Biochemist: What surface of the target, a conserved protein from Tepidicaulis marinus, does this binder cover?

Target: MKTLNVRVTSRAGVKAGVLKAMKNAQSGKKVGAKPLLTFSSYEDMHRVLAPARLQIVAALAGKGALSIREVARRLGRDVKGVHTDITRLINAGVIDRTEEGVSFPYDQLHMEVDIGAAA

Starting binder: MSELEEELLRIIIELKDNAEAARAVFEAILLAYPDLSEEAVERAAEALMEALRRSGYEDPSSRFNPEDLGIQVIRFRRGGEEYLLGVNIGR

Predicted structure:
């Protein structure tokens, strides 16, 4: 199962994260890469992945490539609005443009949001 | 580039032989410093892509679209799998 991971990390934890990353680099550990999209705030994540745009992701998951017009038809939305949302999602790396249309090349999208006291 | 930006870039360059560390530090720096210049982000992405190539990752590419909240996307491949790292810099 292939997952696109989306993470919101708190602003307060970002500085600590830099120090941790440098410490891990000194230890020489290797960690496998995974598909990851990281935001520094929930507000920024929401601007990219608002509910209407998540509906587009859901419509594409497991469907291969669809035309923008077909996505709009399945969602009952106007084509211009869907085209705008799809463009934003492509620019964020969430979905892909191919010769056959647009696709979400994962089985699911997983979100983790850290909300809490700063470290 | 500013002196701070040059120092931050140097950290990533020093990790050229450990791509996973370079990736983690690249992500952390972009998140910690949302006001990095476009040149600094571009140079940092180049440094990460060099580390990826040195570690055997294939065809690394980078895209930055400031019009969409400044999301830096790095794509790379290994063993027939595609990987993505996207970092929003809060613009």

Structural biologist: The binder's third strand pairs with a target strand at Leu36 and Thr38. Its second helix lies against target Val14 and Val31, and a loop reaches target Arg47, Val48 and Asn91. Every structure and outcome here reflects a computational prediction, with nothing measured in a lab.

Biochemist: I'm considering a binder with arginine 63 to threonine, glutamate 67 to valine and arginine 91 to lysine. Better or worse than the start?

Structural biologist: Neither; predicted binding is about the same, so the start remains the running best. Binder loop positions 67 and 91 make little contact either way. Thr63 gives up arginine's hydrogen bond to the backbone of target Ile90, which appears dispensable.

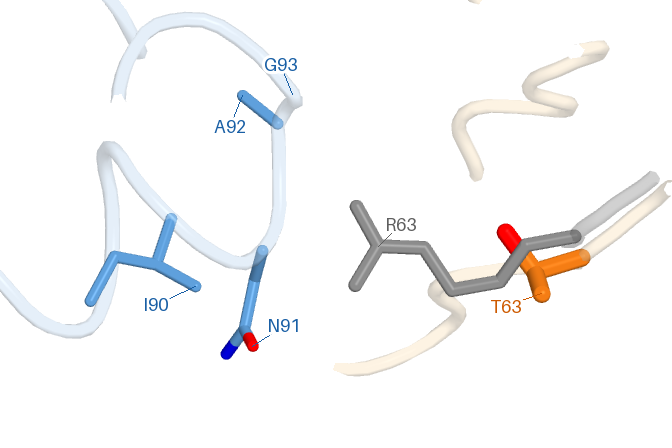
Arginine 63 to threonine near target Ile90 and Asn91, with the old side chain gray, the new one orange and target residues blue. In every panel, a dashed line is a polar contact in that particular model; the discussion ignores those that don't recur across predictions.

Biochemist: What do leucine 15 to glutamate, phenylalanine 76 to leucine and asparagine 88 to histidine do?

Structural biologist: They weaken predicted binding sharply, leaving no reliable placement. Binder Asn88 sits in the paired strand, against target Phe39 and Asp44, where a ring may fit badly. Binder Phe76's contact with target Ala33 is also at stake, so the cause is uncertain.

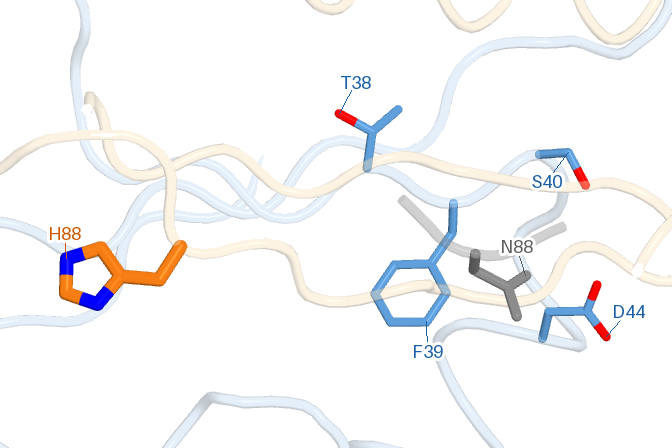
Asparagine 88 to histidine, overlaid on the earlier pose beside target Thr38, Phe39 and Asp44.

Biochemist: With arginine 63 to valine, asparagine 65 to serine and valine 73 to tyrosine, would binding get stronger?

Structural biologist: No, it is predicted to stay about the same, and the running best stands. The binder loses hydrogen bonds to target Ile90 and Asn91, while the larger Tyr73, on its second strand, settles against target Ala92 and Gly93. These effects may cancel.

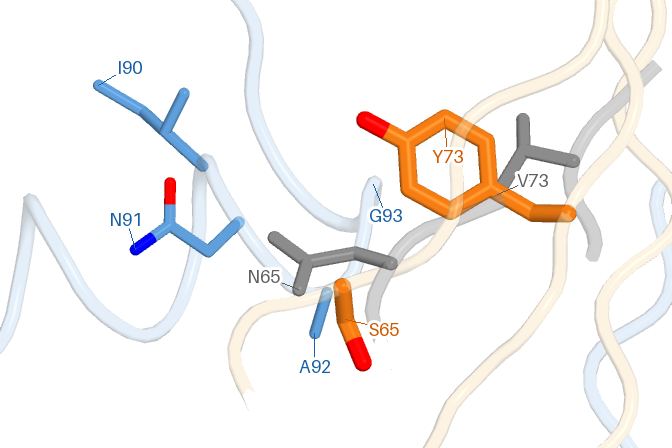
Valine 73 to tyrosine and asparagine 65 to serine near target Asn91, Ala92 and Gly93.

Biochemist: Would alanine 21 to serine, glutamate 27 to leucine and glutamate 82 to alanine bind weaker or stronger?

Structural biologist: Weaker, the prediction suggests, with an uncertain pose. Binder Ala21 and Glu82 only graze the target, but Glu27, on the second helix, forms a salt bridge with target Arg7 and a hydrogen bond to target Thr38. Leucine can do neither, making it the likeliest cause.

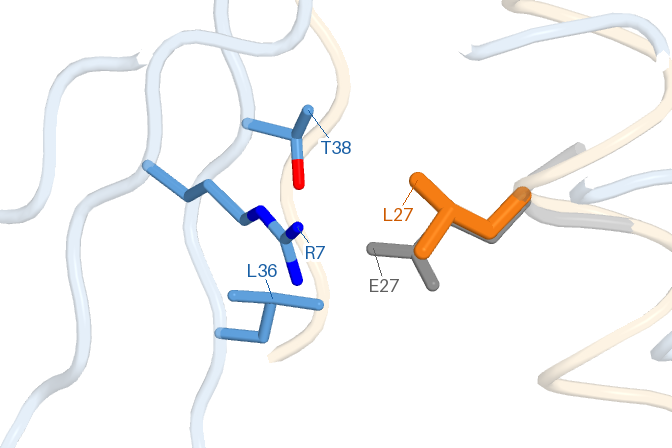
Glutamate 27 to leucine near target Arg7 and Thr38.

Biochemist: Can I order glutamate 67 to methionine, glutamate 82 to methionine and tyrosine 83 to glutamate without losing binding?

Structural biologist: No, predicted binding drops, and the placement is unreliable. Of these binder residues only Tyr83 has a firm contact, with target Ala33. A carboxylate may suit that small nonpolar partner poorly.

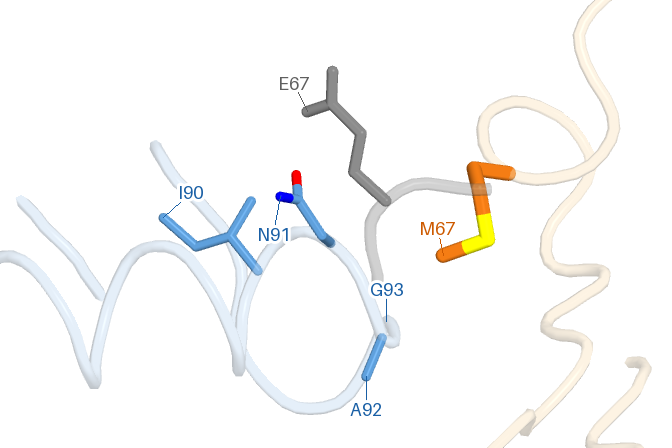
Glutamate 67 to methionine, overlaid on the earlier pose near target Ile90 and Asn91.

Biochemist: Is alanine 24 to valine, with arginine 63 to glutamate and leucine 69 to phenylalanine, better or worse?

Structural biologist: Better; predicted binding improves, and this becomes the running best. In the binder's loop, Phe69 keeps leucine's contacts with target Arg47 and Val48 and adds target Arg88. Binder Val24 reaches target Gly17 and Ala21, while Glu63 has no lasting contact. Fuller nonpolar packing plausibly explains the gain.

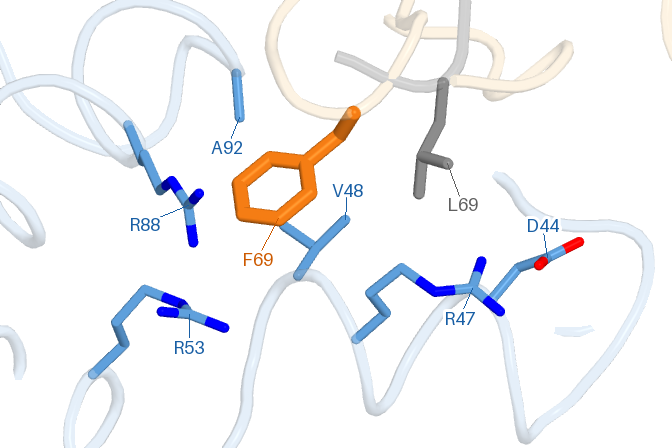
Leucine 69 to phenylalanine among target Arg47, Val48 and Arg88.

Biochemist: What do isoleucine 13 to glutamate, arginine 23 to glutamate and alanine 32 to leucine do?

Structural biologist: They strengthen predicted binding, and all are carried forward. Binder positions 13 and 23 contribute little direct contact. Where alanine made none, Leu32 on the second helix lies against target Arg11 and Val14, and its backbone hydrogen-bonds to that arginine. The longer side chain probably fills unused space.

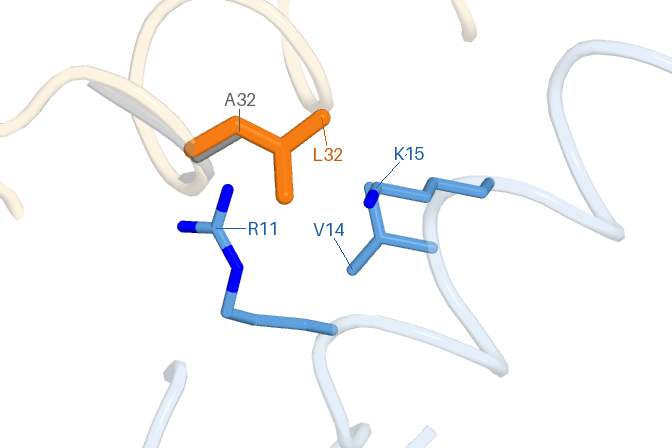
Alanine 32 to leucine beside target Arg11, Val14 and Lys15.

Biochemist: With glutamate 20 to valine, aspartate 68 to glutamine and leucine 84 to tryptophan, would binding get stronger?

Structural biologist: No, it is predicted to weaken greatly. Binder Gln68 loses aspartate's salt bridge to target Arg88 and hydrogen bond to target Asn91. Val20 gains contacts, as does Trp84, which reaches target Leu4 and Tyr106 but no longer pairs its backbone with target Leu36. The bulky ring may disturb the strand.

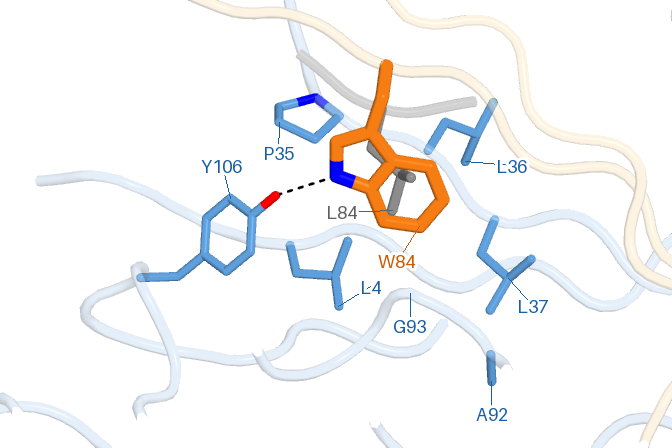
Leucine 84 to tryptophan among target Leu4, Leu36 and Tyr106.

Biochemist: Would glutamate 27 to glutamine, leucine 32 to phenylalanine and phenylalanine 76 to leucine bind weaker or stronger?

Structural biologist: Most likely weaker, as modelled. Neutral Gln27 loses the salt bridge to target Arg7 and the hydrogen bond to target Thr38, again suggesting that the carboxylate matters. Binder Phe32 also shifts off target Val14, and Leu76 leaves target Ala33.

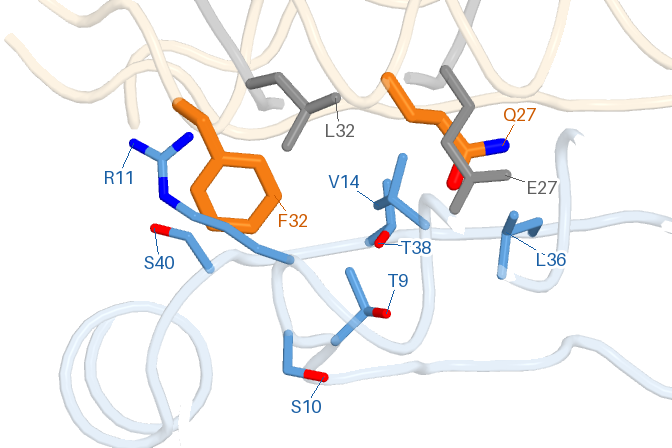
Leucine 32 to phenylalanine and glutamate 27 to glutamine near target Arg11, Val14 and Thr38.

Biochemist: Can I safely order valine 24 to leucine, leucine 31 to tyrosine and aspartate 68 to serine?

Structural biologist: No, expect a steep drop in binding. Binder Tyr31 leaves target Phe39 for Arg11 and Val14, perhaps crowding its neighbour Leu32, which loses that valine. Binder Leu24 slips off target Val18, and Ser68 trades the salt bridge for hydrogen bonds to the target's backbone.

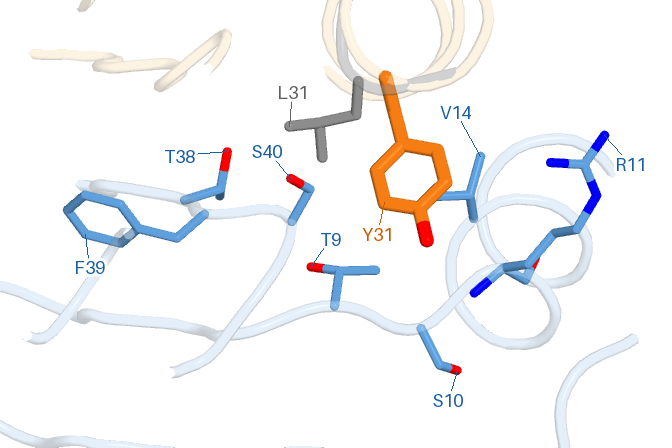
Leucine 31 to tyrosine near target Arg11, Val14 and Phe39.

Biochemist: Is asparagine 65 to glutamine, with tyrosine 83 to leucine and valine 87 to isoleucine, better or worse?

Structural biologist: Much worse, in the prediction. Binder Gln65 and Ile87 keep their partners, Leu83 moves from target Ala33 to Pro35, and Asp68 loses target Asn91. These modest shifts don't explain so large a fall.

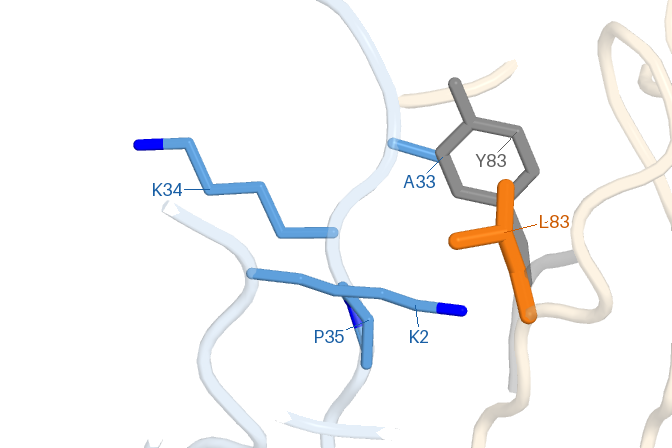
Tyrosine 83 to leucine near target Ala33 and Pro35.

Biochemist: What do glutamate 20 to alanine, leucine 32 to aspartate and phenylalanine 69 to asparagine do?

Structural biologist: They greatly weaken predicted binding. Binder Ala20 still meets target Val31, but Asp32 only brushes target Val14, and Asn69 loses all of phenylalanine's contacts. Short polar side chains seem unable to cover these patches, even with positive charges nearby.

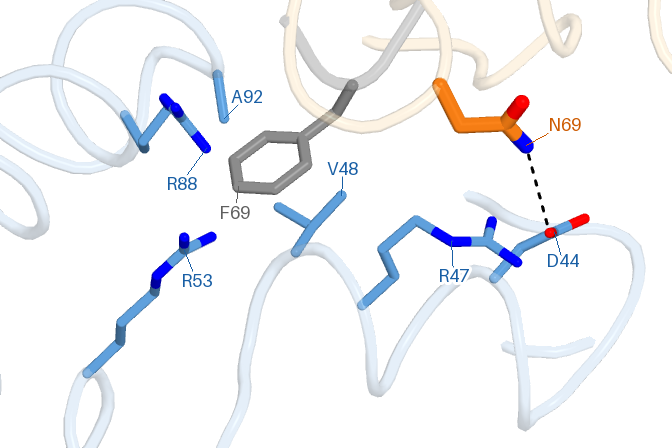
Phenylalanine 69 to asparagine near target Arg47, Val48 and Arg88.

Biochemist: With glutamate 20 to methionine, arginine 75 to leucine and glutamate 82 to aspartate, would binding get stronger?

Structural biologist: No, predicted binding falls sharply, with no dependable pose. Binder Arg75 and Glu82 both lie near target Asp96, so removing the positive charge may leave repulsion unbalanced. Replacing Glu20, against target Val31, could also contribute.

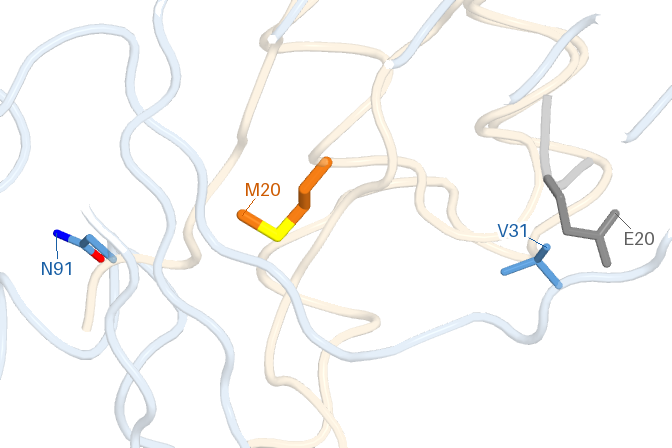
Glutamate 20 to methionine, overlaid on the earlier pose with target Val31 and Asn91.

Biochemist: Would valine 24 to alanine, aspartate 68 to glutamate and leucine 84 to arginine bind weaker or stronger?

Structural biologist: Stronger, by the prediction, and this is the new running best. Binder Arg84 keeps the backbone pairing with target Leu36 and adds a salt bridge to target Asp96 and hydrogen bonds to target Tyr106 and the Gly93 backbone. That probably outweighs Ala24's smaller footprint and Glu68's lost salt bridge to target Arg88.

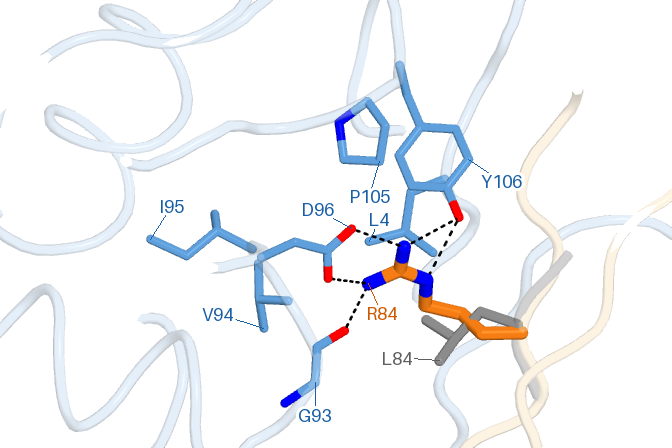
Leucine 84 to arginine among target Gly93, Asp96 and Tyr106.

Biochemist: Can I order leucine 15 to valine, leucine 31 to arginine and arginine 84 to proline without worry?

Structural biologist: No, predicted binding drops steeply, and no clear placement emerges. Proline lacks both arginine's charge and the backbone NH used in strand pairing. The binder's leucines, against target Met22 and Phe39 respectively, change too, so the damage may be shared.

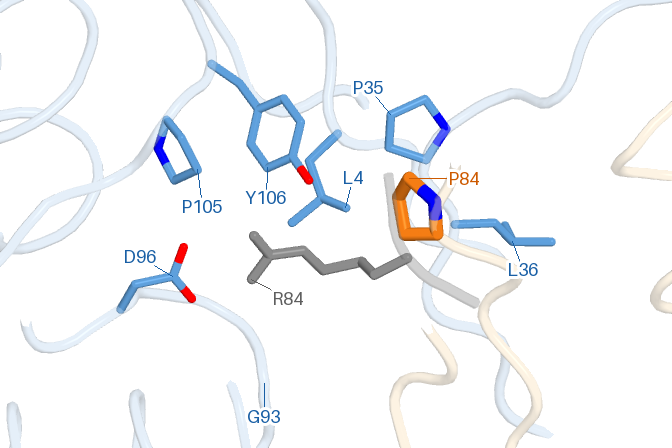
Arginine 84 to proline, overlaid on the earlier pose near target Leu36 and Asp96.

Biochemist: Is tyrosine 57 to glutamate, with glutamate 81 to tyrosine and arginine 84 to aspartate, better or worse?

Structural biologist: Far worse in the prediction, again without a trustworthy pose. Binder Asp84 would face target Asp96 with a like charge, and the binder also loses the Tyr57 ring against target Ala33. Position 81 had little contact to lose.

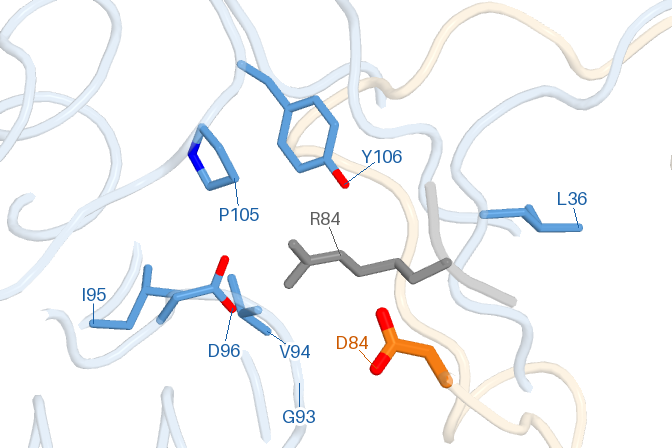
Arginine 84 to aspartate, overlaid on the earlier pose near target Asp96 and Tyr106.

Biochemist: What do glutamate 23 to leucine, glutamate 82 to methionine and arginine 84 to tyrosine do?

Structural biologist: They weaken predicted binding. Binder Leu23 stays peripheral, and Met82 loses a backbone hydrogen bond to target Tyr106. Tyr84 preserves the strand pairing and meets target Leu4 and Leu37, but gives up target Asp96 and Tyr106. Packing apparently cannot replace those polar links.

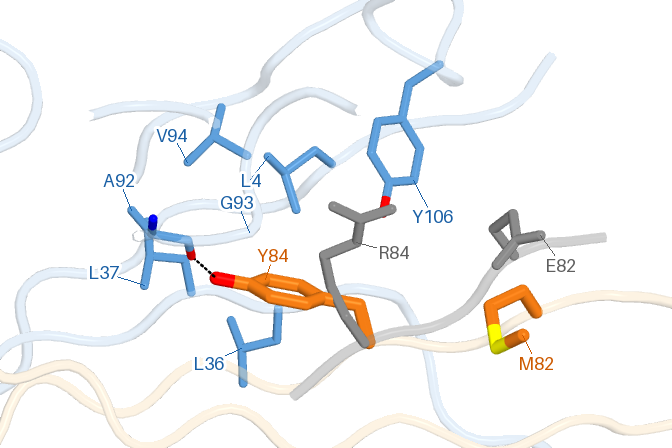
Arginine 84 to tyrosine and glutamate 82 to methionine near target Leu4, Leu37 and Tyr106.

Biochemist: With glutamate 20 to methionine, glutamate 23 to glutamine and leucine 32 to aspartate, would binding get stronger?

Structural biologist: No, it is expected to weaken markedly. Binder Met20 loses glutamate's hydrogen bond to target Asn24, while Gln23 only skims the surface. Asp32 gives up leucine's close fit with target Arg11, Val14 and Lys15, again suggesting a need for nonpolar bulk.

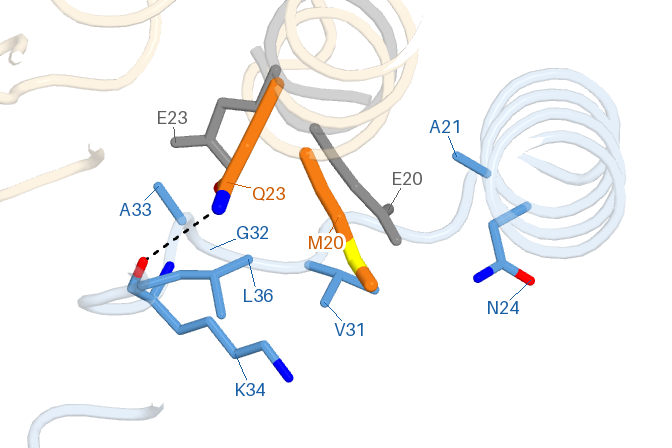
Glutamate 20 to methionine and glutamate 23 to glutamine near target Asn24, Val31 and Ala33.

Biochemist: Would leucine 15 to methionine, leucine 85 to lysine and asparagine 88 to isoleucine bind weaker or stronger?

Structural biologist: Much weaker, as modelled. Binder Met15 keeps target Met22, and Ile88 retains its strand pairing. Lys85, however, trades leucine's contact with target Leu36 for a position near target Arg7, where repulsion is a plausible cause.

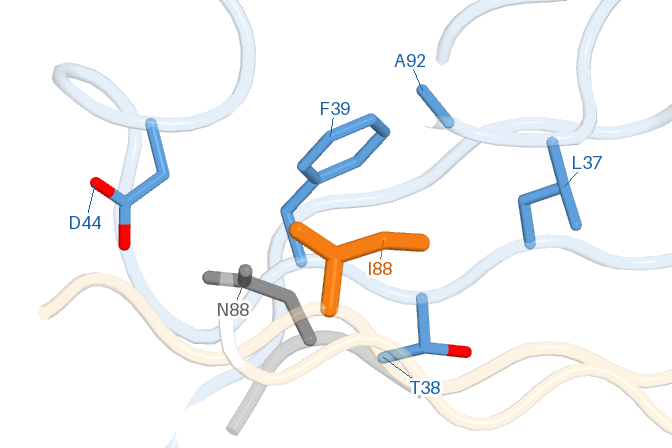
Asparagine 88 to isoleucine beside target Thr38 and Phe39.

Biochemist: Which design comes out best overall?

Structural biologist: The one that introduces Arg84, with a confidently modelled interface and far better predicted binding than the start. It also carries Glu13, Glu23, Leu32, Glu63, Glu68 and Phe69, with position 24 back to alanine.

Final binder: MSELEEELLRIIEELKDNAEAAEAVFEAILLLYPDLSEEAVERAAEALMEALRRSGYEDPSSEFNPEEFGIQVIRFRRGGEEYRLGVNIGR

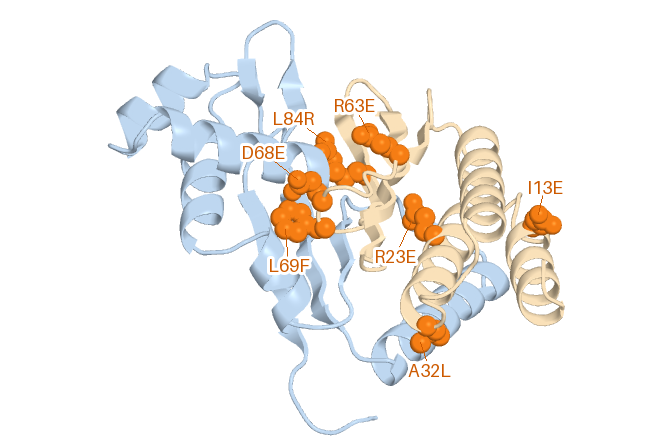
The final complex, with the target pale blue, the binder pale orange and side chains that differ from the start as orange spheres.

Biochemist: So what does this target want from a binder?

Structural biologist: Replacements came in groups, so individual roles are inferred. The predictions favor a strand pairing through binder positions 84, 86 and 88 with target Leu36 and Thr38, flanked by complementary charges: Arg84 facing target Asp96 and Glu27 facing target Arg7. They also favor nonpolar cover, from Leu31 at target Phe39, Leu32 at target Val14, Phe69 at target Val48 and Leu85 at target Leu36, with aromatic rings around target Ala33. Binder position 63 looks tolerant. They disfavor proline, aspartate or large rings at 84, a neutral residue at 27, short polar side chains at 32 or 69, and a positive charge at 85.